User: The target is a response regulator receiver protein, with this sequence: MAKILLVEDNEMNRDMLSRRLMRRGYEVSIAIDGESGLALVGTEKPDLILMDMSLPILDGWEVTRRLKANPLTQRIPVIALTAHAMSSDRDKAMEAGCDDYDTKPVELPRLLEKIEALLTMSASPSGEV

The starting design is this nanobody: QVQLQESGGGSVQAGGSLTLSCAASGYPVSKLRMGWFRQAPGKENEGVAAIRPYGGGTTYADSVKGRFTISRDNAKDTVYLRMNSLKPEDTAIYYCASYLTDFSTLESRLYWGQGTQVTVSS

Folding the sequences together gives this model.
Amino acid sequence: MAKILLVEDNEMNRDMLSRRLMRRGYEVSIAIDGESGLALVGTEKPDLILMDMSLPILDGWEVTRRLKANPLTQRIPVIALTAHAMSSDRDKAMEAGCDDYDTKPVELPRLLEKIEALLTMSASPSGEV
Amino acid sequence: QVQLQESGGGSVQAGGSLTLSCAASGYPVSKLRMGWFRQAPGKENEGVAAIRPYGGGTTYADSVKGRFTISRDNAKDTVYLRMNSLKPEDTAIYYCASYLTDFSTLESRLYWGQGTQVTVSS
Repeated sequence: MAKILLVEDNEMNRDMLSRRLMRRGYEVSIAIDGESGLALVGTEKPDLILMDMSLPILDGWEVTRRLKANPLTQRIPVIALTAHAMSSDRDKAMEAGCDDYDTKPVELPRLLEKIEALLTMSASPSGEV
Repeated sequence: QVQLQESGGGSVQAGGSLTLSCAASGYPVSKLRMGWFRQAPGKENEGVAAIRPYGGGTTYADSVKGRFTISRDNAKDTVYLRMNSLKPEDTAIYYCASYLTDFSTLESRLYWGQGTQVTVSS
């Protein structure tokens, strides 16, 4: 059973998305800001991170860069959740180290396909298959 | 969309070297997350090495770290796996894979090559 860390400061968004993911059989941990998200990665050891990029103070781009710079966490796939779907935002997300991105409000079937594909890809490097 | 073709597999004695190639078409390799995977007889699929797009770096399985190197030639749209100090346990079918998001639909897809056999004899 895969564990997802959802980093989202909006209570209604995180309640809705976490419940829908749990209904699909995922374990979900929640962080409400970037700093708590960084801390929880170490303790929860998630298989994938859904990162809201519009976090206050320590934004999701910076959190992602820190995760990808750390050898202990760099393998964990990160899906950026953003209000914008412009090509510059996609390139920016990839340059920050995100493994994919999607938009808010979430279209769950599409997000689930990304989650499953990245979980498949992430079972590879430096871990057991 | 993205098509992947592996080459460079073959038989080699333990301690030898091989370089695998994965030619990609349909999208610039510089913008693809690419990986090498392997499946030995009777074992599950194992990730070997990965390279992130936009110069984002490489990762390796512990079993190959220091012996294998993944690299990318953006001008040729080709990803390589240079395998040195080969061991019999490296015997497997090696697969190239890529991950791409369609910008217009936001849908994402994994693409797989057909695989190339590597056999390392003792």

How does it sit?

Model: Every structure and outcome here is a computed prediction, untested by experiment. Numbering is sequential along each chain. The binder's CDR3 lies across the target's D100–T103 strand and the helix carrying R110, K114 and M121. Its CDR2 reaches target Q74, R75 and M94, and its CDR1 residue R33 pairs with target D99. Each step is compared with the working design, the best so far, and only improvements are carried forward.

User: The first step is Y99F with T101N. Binder Y99 and T101 both hydrogen-bond to target D100, and Y99 also rests against target A117 and L118. Does the variant gain or lose affinity?

Model: It is predicted to lose a great deal, and no reliable binding arrangement emerges. Removing the tyrosine hydroxyl and reshaping the threonine may leave D100 poorly partnered.

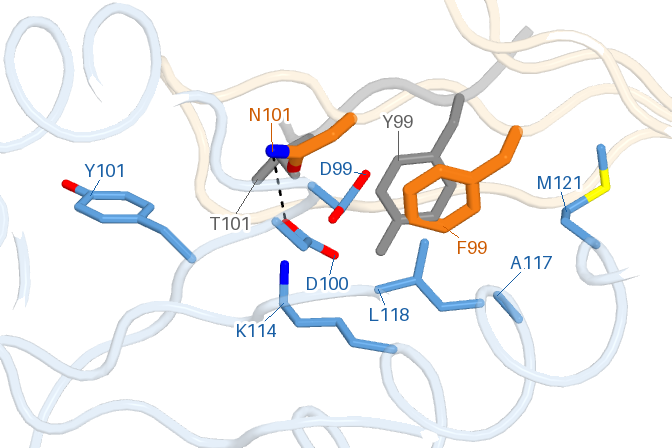
Y99F and T101N near target D100, A117 and L118, with old side chains gray, new ones orange and target residues blue. Here and below, any dashes link polar atoms that lie close in one sampled model; the text counts only contacts that most of the models share.

User: Next is Y99F with T105S, where binder T105 only grazes target R110. Upgrade or downgrade?

Model: A large predicted downgrade, again with no dependable placement. Y99F is common to both steps, which points to the missing hydroxyl without isolating it.

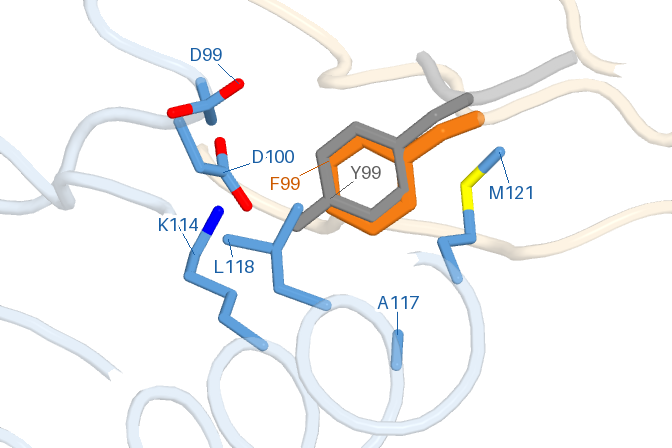
Y99F beside target D100, A117 and L118.

User: Now T59S with L110S. Binder T59 leans on target Q74 and R75, and binder L110 on target T120 and M121. Is this a weaker or stronger partner?

Model: Weaker, the predictions suggest. S59 keeps only R75, S110 has no lasting contact, and binder R33 slips off M121. Both edits remove nonpolar surface, which probably loosens the fit.

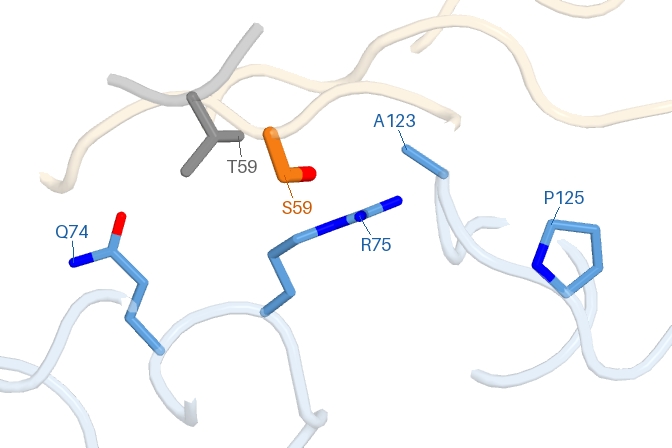
T59S near target Q74 and R75.

User: Binder E107 lies against target R110, and binder S108 hydrogen-bonds to target D100 and K114. What do E107R and S108A do to binding?

Model: Nothing notable; predicted binding holds steady. R107 adds a salt bridge to target E113, while A108 trades its hydrogen bonds for packing against K114. Binder L106 also leaves target T103, so gains and losses may cancel.

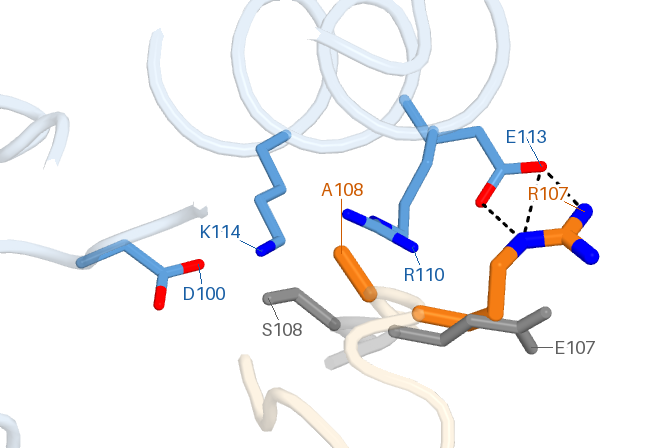
E107R and S108A among target D100, R110, E113 and K114.

User: With E107R alone, replacing that glutamate beside target R110, does binding go down?

Model: No, it is predicted to stay level. R107 still touches R110 and bridges to target E113. Perhaps nearness to the positive R110 offsets the new bridge.

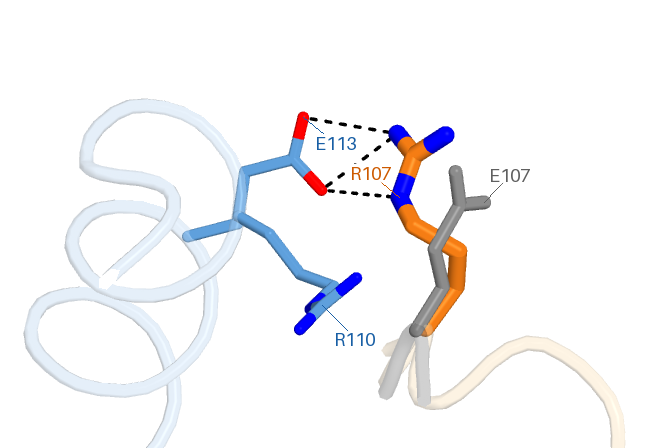
E107R beside target R110 and E113.

User: Then R33L with G57I. Binder R33 forms a salt bridge with target D99 and touches M121, while binder G57 makes no lasting contact. Is this a poorer binder than the working design?

Model: No, it is predicted to be better, and both edits join the working design. L33 gives up the bridge but keeps M121, and I57 reaches target Q74. Binder R52 now packs against D99, and binder F103 gains a backbone hydrogen bond to target Y101. Added nonpolar contact may outweigh the lost bridge, though neither edit can claim sole credit.

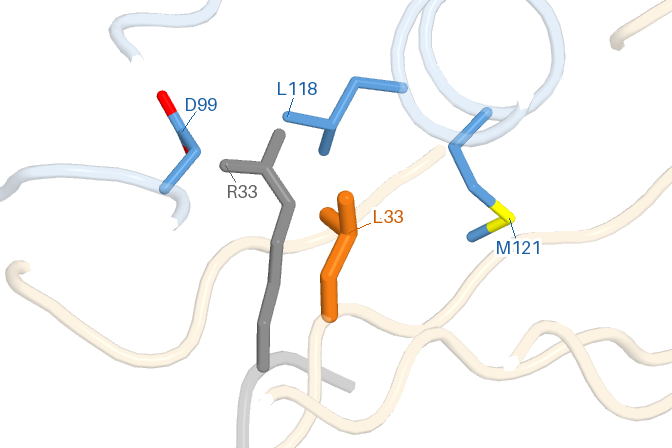
R33L near target D99, L118 and M121.

User: Y99V and L106E come next. Binder Y99 holds target D100, and binder L106 nestles against target Y101, T103 and R110. Is affinity gained or lost?

Model: Predicted affinity falls sharply, with no convincing complex. Valine cannot supply tyrosine's hydrogen bond, and glutamate puts a charge where leucine packed; either could be responsible.

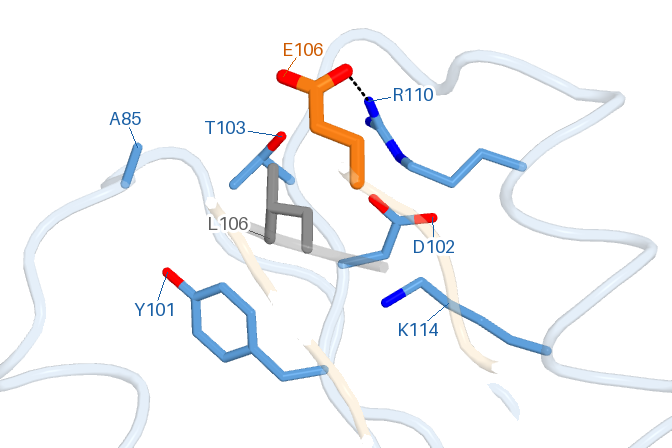
L106E near target Y101, T103, R110 and K114.

User: Binder S104 brushes target R90, and binder L110 covers target T120 and M121. Is S104T with L110P an upgrade or a downgrade?

Model: A steep downgrade in the predictions, without a trustworthy fit. Proline may both shorten the side chain's reach and distort the backbone, though S104T could contribute.

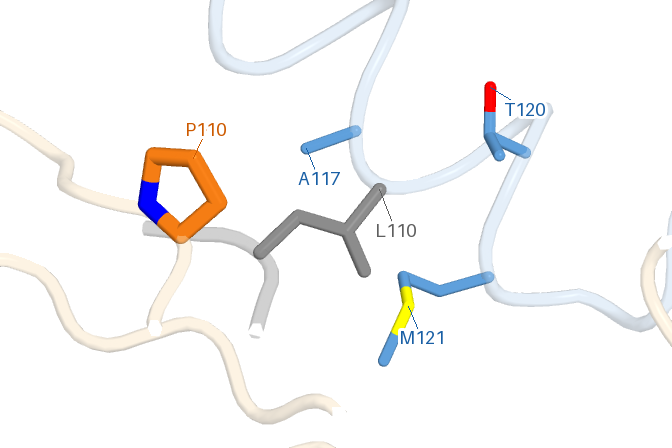
L110P beside target A117, T120 and M121.

User: L106G removes the side chain touching target Y101, T103 and R110. Weaker or stronger?

Model: Weaker, as modelled. Only the backbone hydrogen bond to target K114 survives, so the leucine's packing seems to matter, although glycine also makes the loop more flexible.

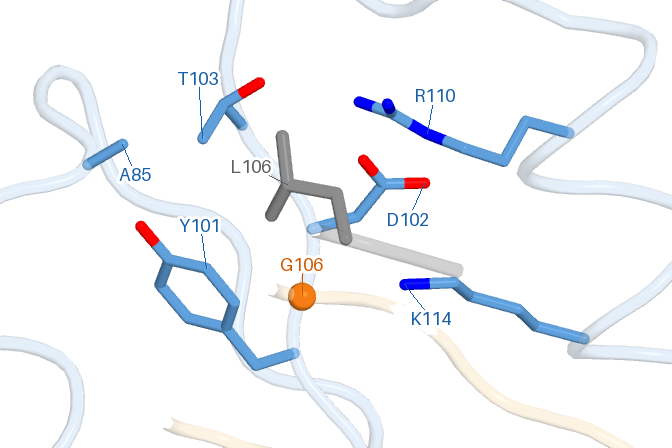
L106G near target Y101, T103, R110 and K114.

User: In the working design, binder Y54 lies on target E95 and G97 and hydrogen-bonds to E95's backbone. What does Y54E do, together with L106T at that same leucine?

Model: The pair weakens predicted binding. E54 loses touch with the target, perhaps repelled by E95. T106 hydrogen-bonds to target R110 but abandons Y101 and T103, and binder T101 loses its bond to target D100. One new polar contact apparently cannot cover those losses.

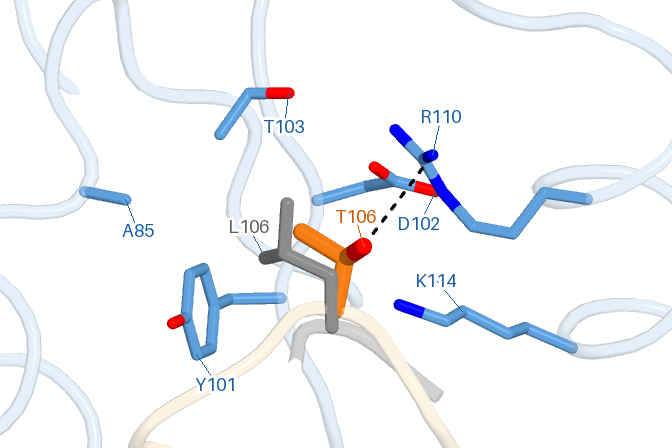
L106T near target Y101, T103, R110 and K114.

User: Binder I57 rests on target Q74. Does binding drop with I57Q?

Model: Yes, it is predicted to drop. Q57 only skims target K68 and Q74, and binder R52 loses its packing against target R75 and D99. The branched, nonpolar isoleucine may help seat CDR2.

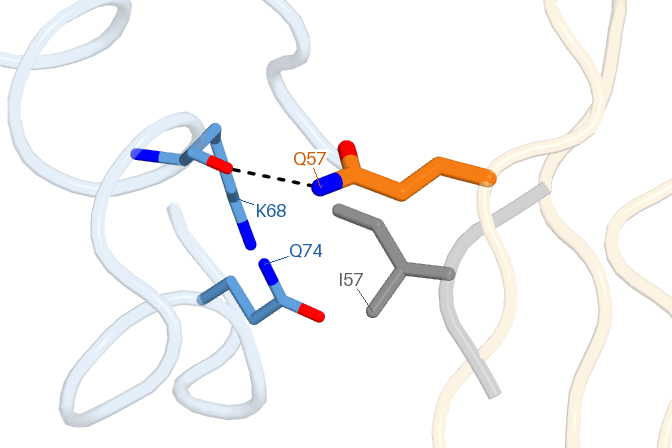
I57Q near target K68 and Q74.

User: Y99W replaces the binder tyrosine that contacts target D100, A117 and L118. Is it a poorer binder?

Model: Yes, far poorer in the predictions, with no settled position on the target. This single edit shows that an aromatic ring is not enough; the site seems to need tyrosine's size and hydroxyl placement.

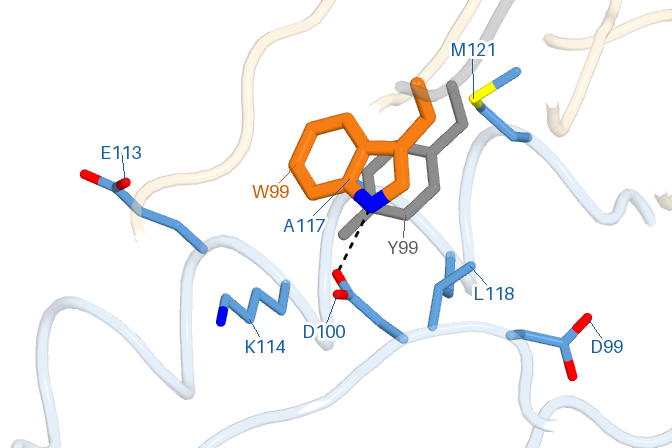
Y99W near target D100, K114, A117 and L118.

User: Binder R52, close to the positive target K68, now bridges to target D99 and hydrogen-bonds to R75's backbone. Binder S104 grazes target R90. Does R52Y with S104W gain or lose affinity?

Model: It loses heavily, by prediction. Y52 hydrogen-bonds to K68 and D99 but forfeits the salt bridge and R75. W104 finds no stable contact, and binder F103 lets go of target Y101. Arginine's contacts may be worth its awkward neighbor, but the tryptophan could share the blame.

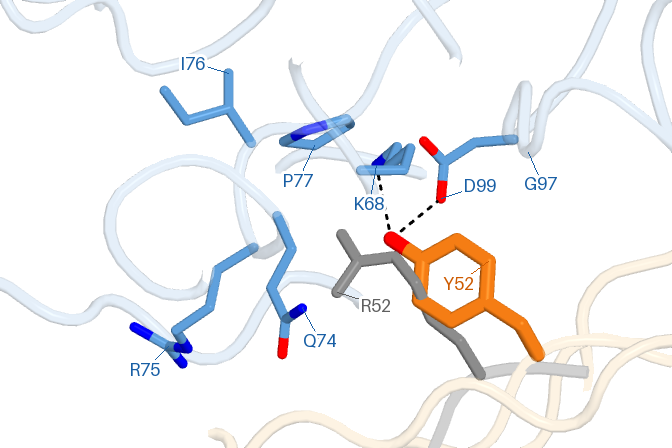
R52Y among target K68, R75 and D99.

User: Neither binder D102 nor binder E107 steadily touches the target in the working design. Is D102N with E107R an upgrade or a downgrade?

Model: A predicted upgrade, and both are carried forward. R107 lies against target R110 and bridges to E113, while binder Y54 gains target K68 and A96. N102 still makes no lasting contact. E107R alone was neutral earlier, so the benefit may involve D102N, perhaps through less negative charge near an acidic patch, or the changed background.

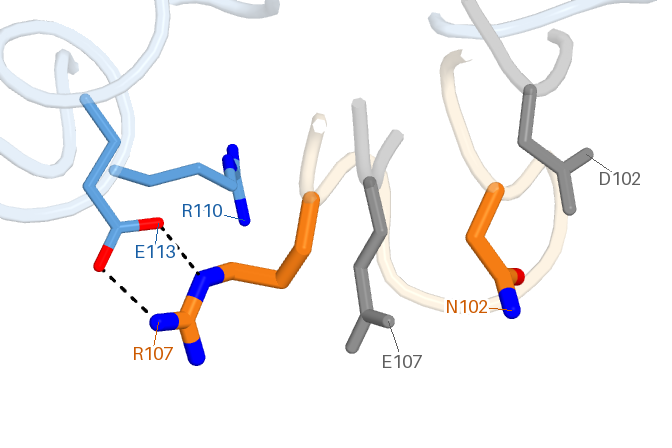
E107R and D102N, with target R110 and E113 shown.

User: Binder S108 hydrogen-bonds to target D100 and K114. Is S108A alone a weaker or stronger partner?

Model: Stronger, the predictions indicate, so it enters the working design. A108 simply packs against K114. With binder Y99 and T101 already serving D100, serine's hydroxyl may not repay the cost of shedding water. The contacts do not explain why the earlier pairing with E107R brought no gain.

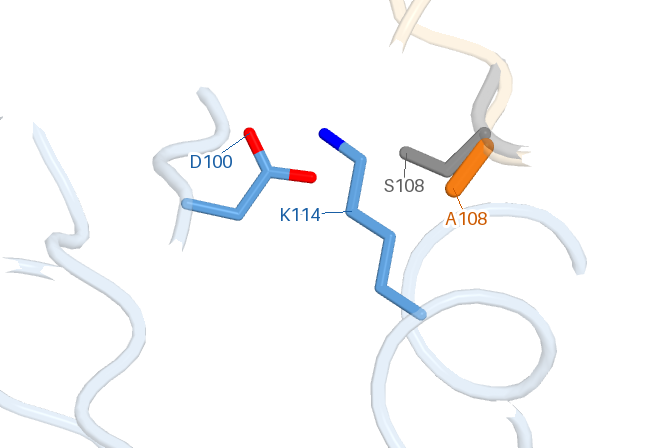
S108A beside target D100 and K114.

User: What do I57G and A108S do, replacing the binder residues resting on target Q74 and K114?

Model: They greatly weaken predicted binding. S108 recovers its hydrogen bonds to target D100 and K114, but G57 loses Q74, and binder Y54 leaves target K68, A96 and G97. This fits the earlier single edits favoring isoleucine and alanine.

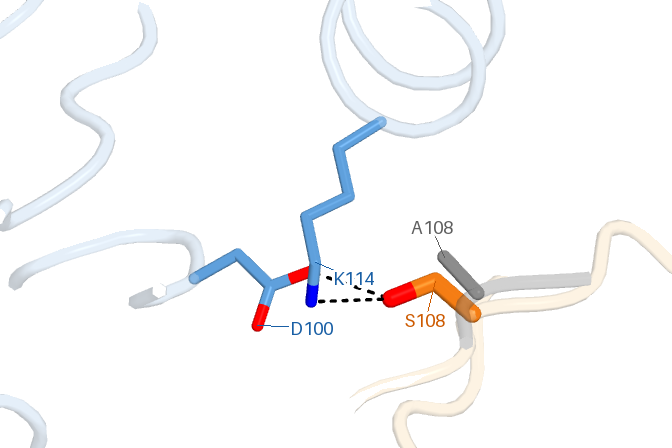
A108S beside target D100 and K114.

User: Binder L33 touches target M121, and binder Y99 still holds target D100, A117 and L118. Does binding fall with L33F and Y99K?

Model: Yes, it is predicted to fall a long way. F33 adds L118, and K99 forms a salt bridge with D100 while keeping A117 and L118, yet binder Y54 loses much of its contact. Flexible lysine may substitute poorly for a rigid ring, or phenylalanine may crowd the site; the contacts cannot settle which.

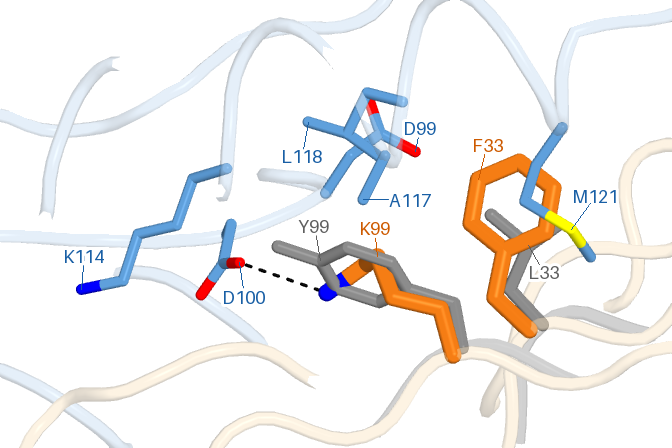
Y99K and L33F near target D100, A117, L118 and M121.

User: R52Y and I57E replace the binder arginine holding target R75 and D99 and the isoleucine on target Q74. Is this variant poorer than the working design?

Model: Yes, much poorer as computed. Y52 only skims the target, E57 makes no lasting contact, and binder Y54 again loses target K68, A96 and G97. CDR2 seems to lose its grip.

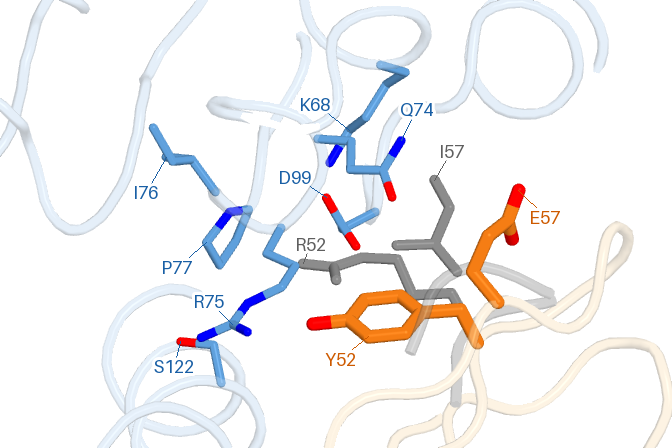
R52Y and I57E near target K68, Q74, R75 and D99.

User: Which design is best overall?

Model: The one carrying R33L, G57I, D102N, E107R and S108A. It is predicted to bind far better than the start, with a confidently modelled interface.

Its sequence is: QVQLQESGGGSVQAGGSLTLSCAASGYPVSKLLMGWFRQAPGKENEGVAAIRPYGGITTYADSVKGRFTISRDNAKDTVYLRMNSLKPEDTAIYYCASYLTNFSTLRARLYWGQGTQVTVSS

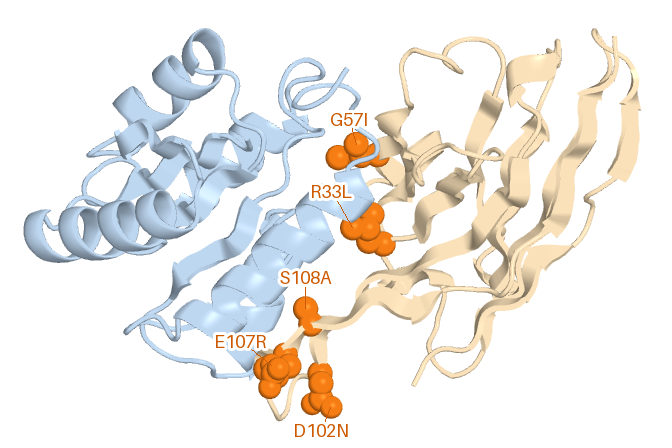
The final complex, with the target pale blue, the binder pale orange and side chains that differ from the start as orange spheres.

User: What does this target want from a binder?

Model: The predictions favor binder Y99 and T101 hydrogen-bonding to target D100, surrounded by nonpolar packing: binder L106 against target Y101 and R110, a small alanine at 108 against target K114, and leucines at 33 and 110 against target M121. In CDR2 they favor isoleucine at 57 on target Q74 and, less separably, R52 bridging to target D99 and Y54 lying over target E95–G97. Binder R107, paired with target E113, is favored alongside N102 but showed no benefit alone.

The predictions argue against replacing binder Y99, shrinking L106 or L110, or making position 57 polar. A new hydrogen bond or salt bridge is not by itself a reason to expect tighter binding.